# Shaping a minibinder against ribosomal protein uL5

How does a small helical protein hold on to a surface that mixes charged side chains, polar groups and greasy patches? Covering a nonpolar group usually pays, but every polar group taken out of water needs a new partner. The target posing this problem is bacterial uL5, a protein of the large ribosomal subunit.

Target sequence: MTRLENIYREKVVPVLQKEFNYDSSMQVPGIVKVSLNIGLGAASQNNKLMEEALKELTVIAGQKAVVTRAKKSIASFKLREGMPIGCRVTLRKERMWDFLDKLINFALPRVRDFRGVPDRGFDGRGNFTLGIKEHAIFPEMEADRVENPKGMNITIVTTATTDKEGKLLLDQLGMPFRK

Starting binder, 66 residues: DDAEVEYLMDQLAKAYAAGKLEEAKEYIQELMQYLQRNFIDDDELWDLVDYMQSMIEEEEEEDDDD

Folding the sequences together gives this model.
């Protein structure tokens, strides 16, 4: 059991159960998956940059990333259905907990002028999306020599039914929400 | 399929085509919030949004050379 999963079971679950008065332990919110997505913009047309992004995302996630492709054509963005547009990886279970621990405790503190994670990323059902501007904040990336900074969206899917539950869940796991 | 997604996508595309980057940024934020509320598990929509966001950010960087 990873460090963060142990914290969830021993500390976070009791806090959630007390705060929300759940009738069953099955009602206590948990984390289902974490999805990492890199959109490459114009660079998606460069096979070398796409391959670089795939390798970097794979190292960051600890699991092989896949190429993402356009679902729709959008002329103003010069996009045709089927074109490569970025890469994605979905993490579950042990790899998910390892990544969350790394994100919260090692990557987020490295964000320049970090003032906390805004809580506006909740979807009304306790799921949360976080955008980062540079993947170089992850310790696997050598920040001194990152030639092609890449943004990343990190989506945390939970079993919570409200944002209040989802926020307390993530806050108790150590997510550094603003204020 | 979803009328609000189609509306926001259309407005985003029009703003971006017109070079109105601040307006495009507002529409993509609205679209992201709508997807977060209704389609958080729709990986294909999020892939598309992430691409468009990257394109908008690239255009801003080119304009900031002044």

All structures here are computed, and each change in binding reflects a model's judgement of the interface, with nothing measured. Each design adds one mutation to the template, meaning the best binder so far.

## The binder's second and third helices

The starting binder has no reliable placement on uL5, so K25, in its second helix, has no known partner. Would K25H bind more weakly or more strongly? Probably neither; the predictions are roughly equal. The placement stays uncertain, and the starting binder remains the template.

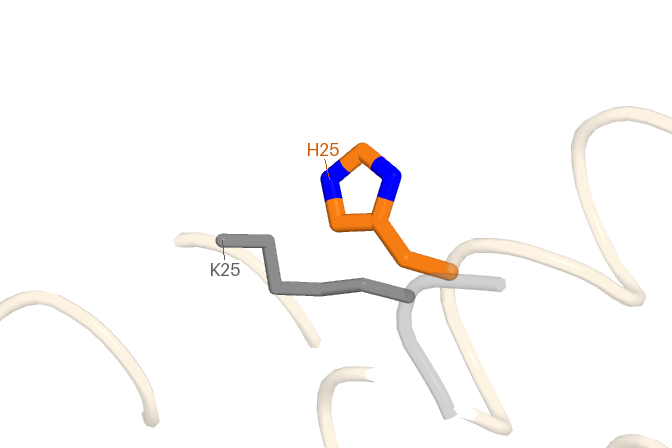
K25H, with the old side chain gray and the new one orange; target residues, blue in the close-ups, are too distant to appear here. These views use one predicted model apiece and draw its polar contacts as dashes; the description keeps to bonds found in a majority of the models.

Suppose D47T is introduced in the third helix, where the aspartate likewise has no assignable contacts. Is binding predicted to drop? No, it is predicted to rise, and this design becomes the template. The binder now takes a defined position, with T47 hydrogen bonding to target N37 and resting against T68, I85 and G86. Threonine probably suits this partly nonpolar patch because it offers a hydroxyl and a methyl group without burying a charge.

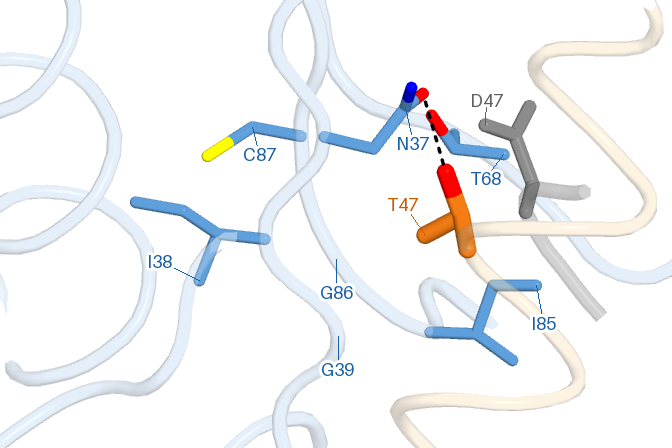
D47T beside target N37, T68, I85 and G86.

Binder Q33, in the second helix, has no consistent target contact. Does Q33H raise, lower or preserve predicted binding? It preserves it. Histidine finds no partner either, and although binder Q36 and R37 lose contacts with target F122 and R125, the position appears tolerant. The template keeps Q33.

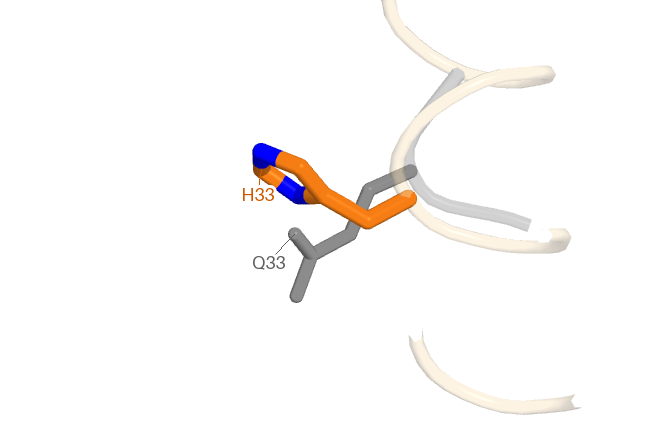
Q33H, with no target residue near enough to draw.

Binder Q36, a turn further along, hydrogen bonds to the backbone of target R120 and F122 and lies against G121, F122 and T129. Would Q36L bind more weakly or more strongly? More weakly, the model predicts, so Q36 stays. Leucine touches target G121, F122 and D123 but cannot make glutamine's hydrogen bonds, the likely cost. Binder W46 also loses contact with target N37.

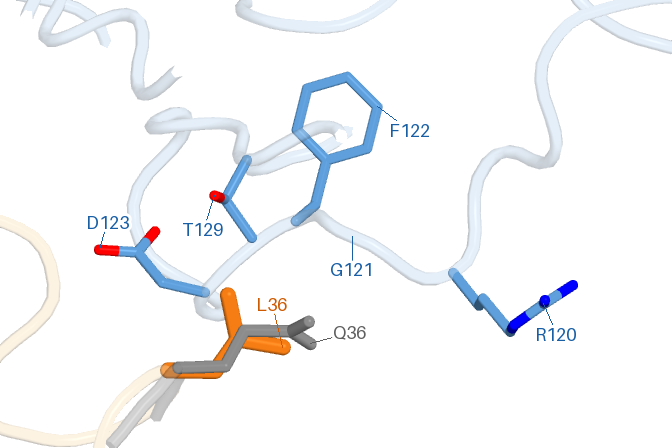
Q36L beside target R120, G121, F122, D123 and T129.

## Around target F77

Binder Y16, in the first helix, leans on target S76 and F77. If it becomes phenylalanine, in Y16F, is binding predicted to drop? No, it is predicted to stay level, and the template is unchanged. The ring keeps the same neighbours, suggesting that the hydroxyl adds little.

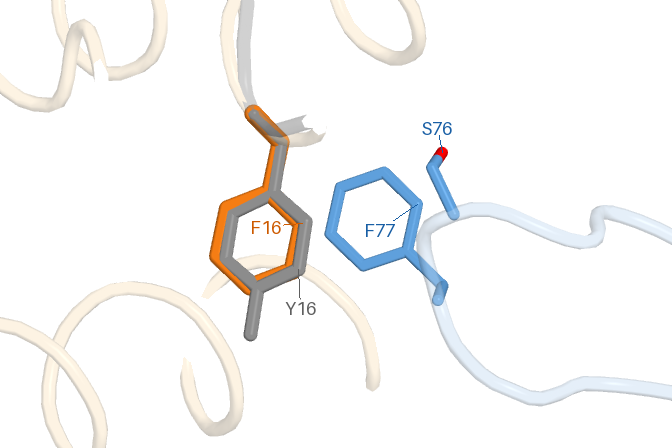
Y16F beside target S76 and F77.

Binder I56, in the third helix, only grazes target F77. Does I56V raise, lower or preserve binding? The prediction is that it preserves it. Valine grazes the same ring, so the missing methyl group seems unimportant, even though binder R37 loses its backbone hydrogen bond to target R125. The template keeps I56.

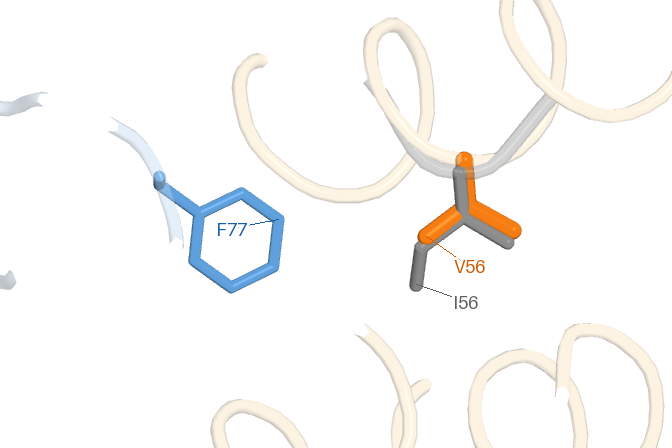
I56V beside target F77.

Binder L12, in the first helix, sits against target F77. Would L12E bind more weakly or more strongly? Far more weakly, by prediction, so the mutation is dropped. The model can no longer place the binder reliably. A plausible reason is that a carboxylate gives up water beside an aromatic ring that offers little in return.

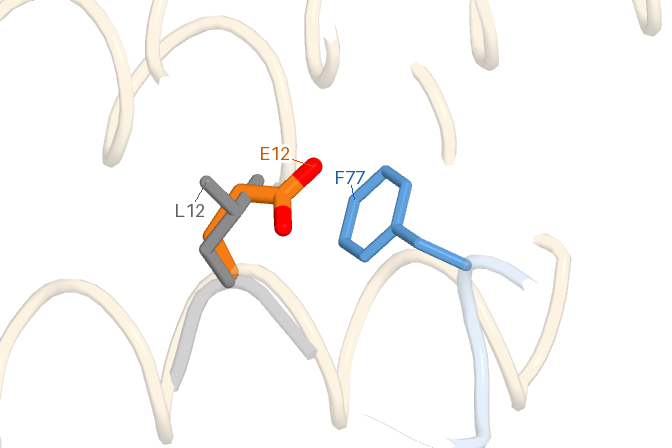
L12E near target F77, with the variant laid onto the earlier design's pose.

## The binder's loop and third helix

Binder I40, in the loop before the third helix, nestles among target D123, N127, F128, T129 and T155. With I40V, is binding predicted to drop? Yes, and I40 stays. Valine reaches only target D123 and N127, so it probably underfills the site. New contacts from binder Q36 and D50 do not make up the difference.

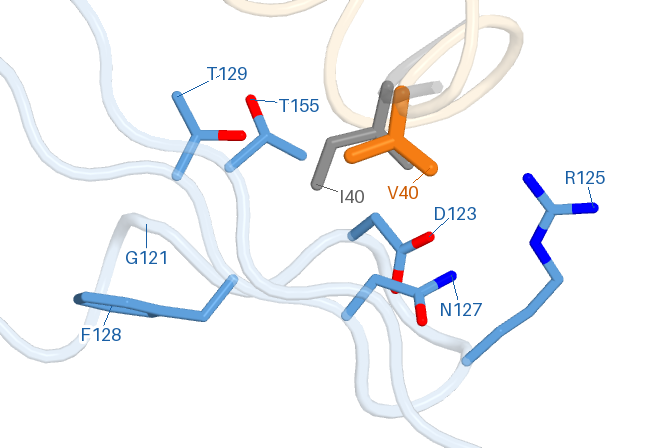
I40V among target D123, N127, F128, T129 and T155.

Binder Y51, in the third helix, covers target L40, G41, S44, L79 and I85 and hydrogen bonds to the backbone of F77. Does Y51L raise, lower or preserve predicted binding? It lowers it sharply, and the template stands. No dependable binding position remains. Leucine lacks both the broad ring and the hydrogen bond donor, and either loss could matter.

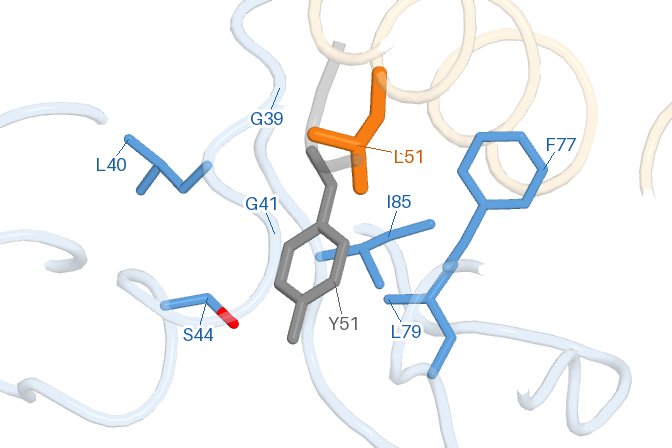
Y51L among target L40, G41, S44, F77, L79 and I85.

Back in the loop, binder D41 forms a salt bridge with target K33. Would D41R bind more weakly or more strongly? Weaker binding is expected, so D41 stays. The binder's placement becomes uncertain, perhaps because an attractive charge pair turns into a repulsive one.

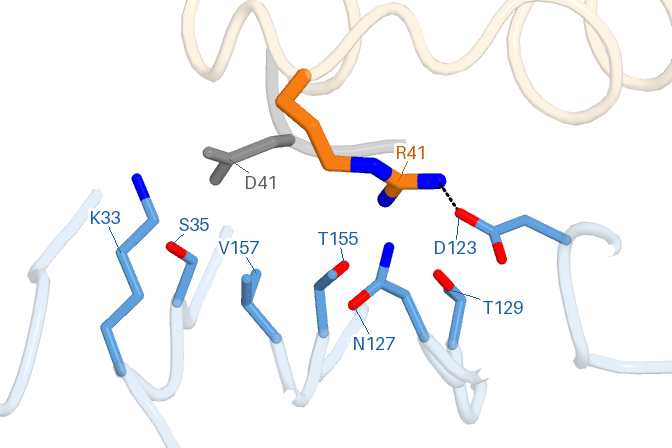
D41R with target K33, S35 and nearby residues.

Now take Y51W, replacing the tyrosine that spans the target from G41 to I85 and bonds to the F77 backbone. Is binding predicted to drop? No, it is predicted to rise, and Y51W joins D47T in the template. Tryptophan lies against target G39, G41, F77, L79 and I85, hydrogen bonding to S44 and the G41 backbone. Together with the leucine result, this suggests a site suited to a large, flat ring with a polar group. The gain comes despite lost contacts at binder E6, Q36 and D43.

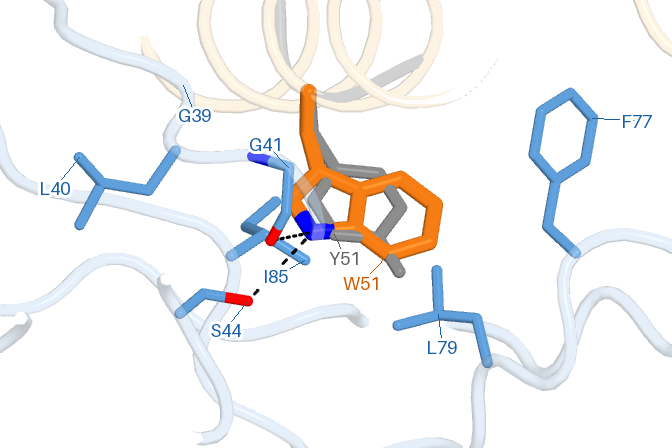
Y51W among target G39, G41, S44, F77, L79 and I85.

Binder F39, in the loop, has no lasting contact with the target. Does F39R raise, lower or preserve predicted binding? It lowers it greatly, so F39 stays. Arginine hydrogen bonds to the backbone of target R125 and A160, and salt bridges appear elsewhere. However, binder Q36 loses its bonds to target R120 and F122, and binder I40 leaves target D123. The new contacts may pull the loop out of position, or phenylalanine may support the binder's own shape.

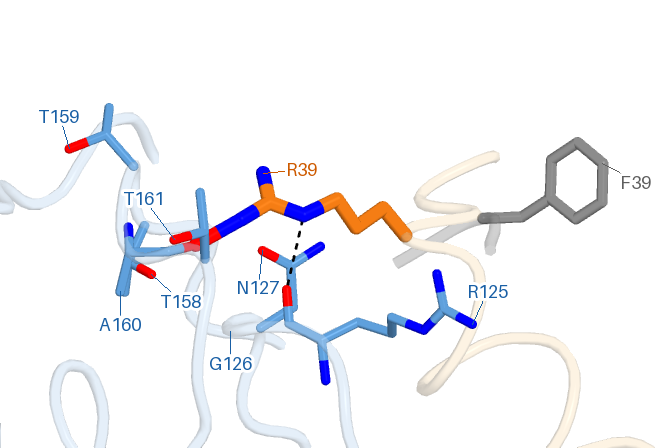
F39R near target R125 and A160, with the old binder laid onto the new pose.

## Facing the target's loops and their neighbours

Binder M9, in the first helix, just brushes target I74. Would M9L bind more weakly or more strongly? Probably neither; predicted binding is about equal, and M9 stays. Leucine lightly touches target K72 and I74, as fits a peripheral position. Contacts gained elsewhere, including a salt bridge from binder E6 to target K72, bring no clear benefit.

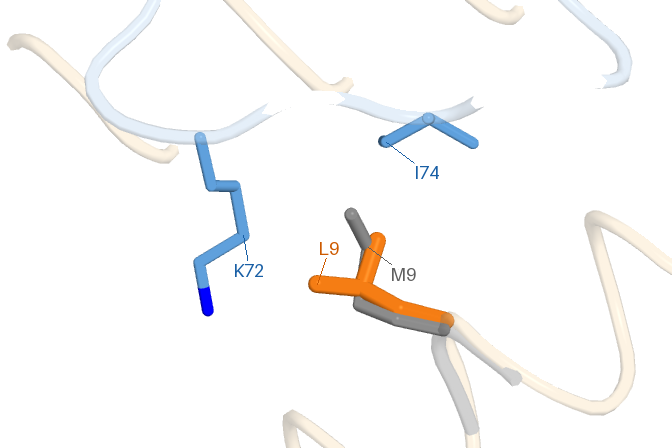
M9L beside target K72 and I74.

In the template carrying W51, binder Q36 still bonds to the backbone of target R120 and F122 and touches G121. If Q36L is introduced here, is binding predicted to drop? Yes, again, and Q36 stays. Leucine contacts target G121, F122, D123 and T129, and binder E44 gains a salt bridge to target R88, while binder W46 again leaves target N37. Extra packing apparently cannot replace glutamine's hydrogen bonds.

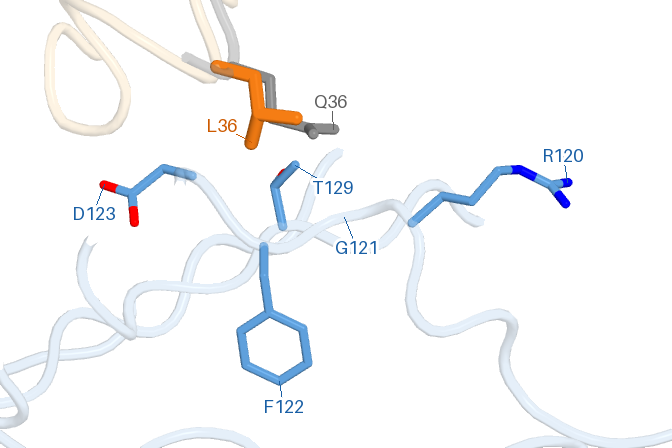
Q36L with target R120, G121, F122, D123 and T129.

L12G removes the binder side chain that rests on target F77. Does it raise, lower or preserve predicted binding? It lowers it, so L12 stays. Glycine makes no steady contact, although binder A13 now meets F77, and binder Q36 and R37 lose hydrogen bonds. As with glutamate, losing leucine's nonpolar surface is the likely problem, and glycine may also loosen the helix.

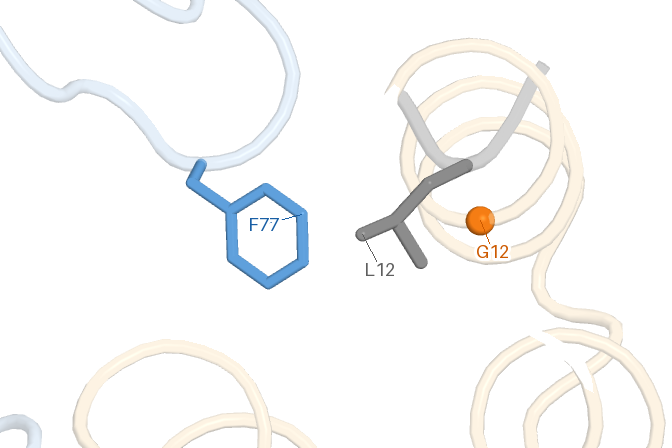
L12G beside target F77.

Binder R37, in the second helix, makes a backbone hydrogen bond to target R125. Would R37H bind more weakly or more strongly? Neither, in the model's estimate, and R37 stays. Histidine keeps that bond, presumably because it does not depend on the side chain. It also touches target D123, and binder D50 reaches target G39, without evident gain.

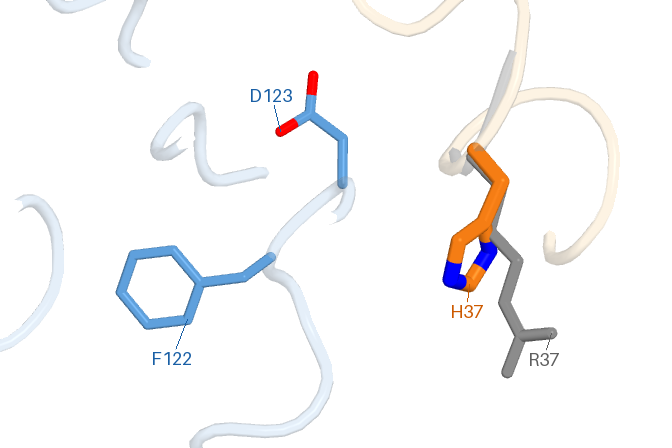
R37H near target F122 and D123.

Suppose I40K replaces the loop isoleucine held by target D123, N127, F128, T129 and T155. Is binding predicted to drop? Yes, steeply, so I40 stays. Lysine touches only target D123 and N127, while binder Q36 and R37 lose their hydrogen bonds to the target. Like valine, it seems unable to fill the site, and its charge may further disturb the surroundings.

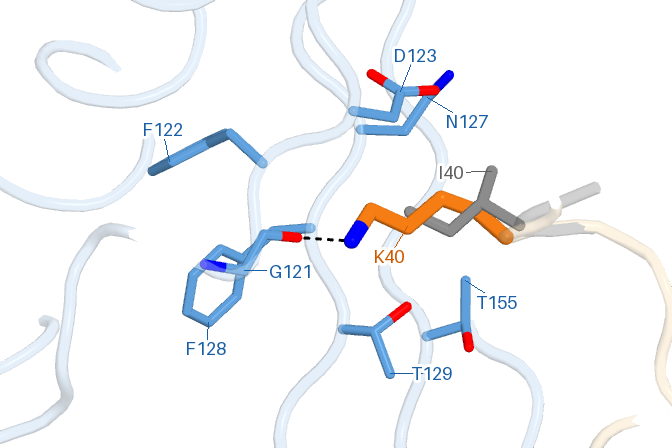
I40K among target D123, N127, F128, T129 and T155.

Binder S54, in the third helix, scarcely reaches target G39, L40 and G41. Does S54N raise, lower or preserve predicted binding? It raises it, and the mutation enters the template. Asparagine hydrogen bonds to the backbone of target G39, probably because its longer side chain spans a gap that serine cannot. Binder D50 also engages G39, and binder E44 meets target T68, but those contacts also appear in designs that bring no gain.

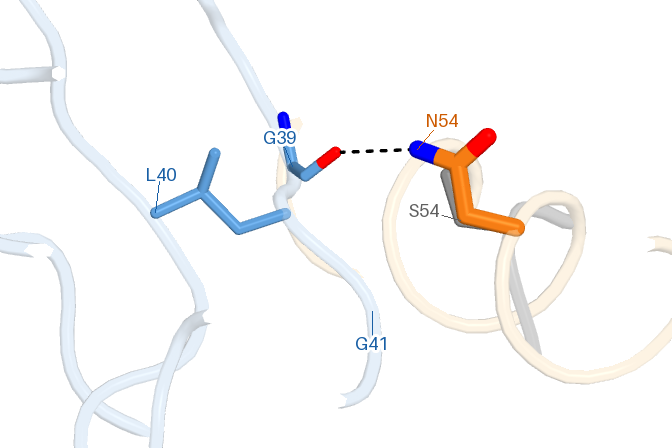
S54N beside target G39, L40 and G41.

## The whole interface

The best design carries D47T, Y51W and S54N. It is predicted to bind far better than the start, with a confidently modelled interface.

Final sequence: DDAEVEYLMDQLAKAYAAGKLEEAKEYIQELMQYLQRNFIDDDELWTLVDWMQNMIEEEEEEDDDD

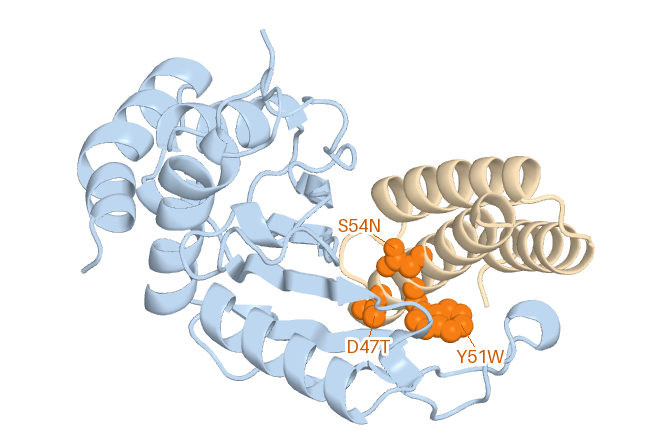
The final complex, with the target pale blue, the binder pale orange and the side chains that differ from the start as orange spheres.

What does uL5 want from a binder? Along the binder's third helix, the predictions favor a small, neutral polar residue at 47 facing target N37, a broad aromatic ring that can hydrogen bond at 51, and an amide at 54 that reaches the target G39 backbone. Binder D43, E44, W46, L48 and M55 are among the surrounding contacts, though no mutation tests them.

Elsewhere on the binder, the predictions favor glutamine at 36 for the target's loop backbone, isoleucine at 40 for nonpolar bulk, an acid at 41 opposite target K33, and leucine at 12 against target F77. Binder positions 9, 16, 33, 37 and 56 tolerate the substitutions tried.

The predictions argue against shrinking or charging binder residues 12 and 40, reversing the charge at 41, and putting leucine at 36 or 51. They also disfavor arginine in place of binder F39, a reminder that a design can gain contacts and still lose predicted binding.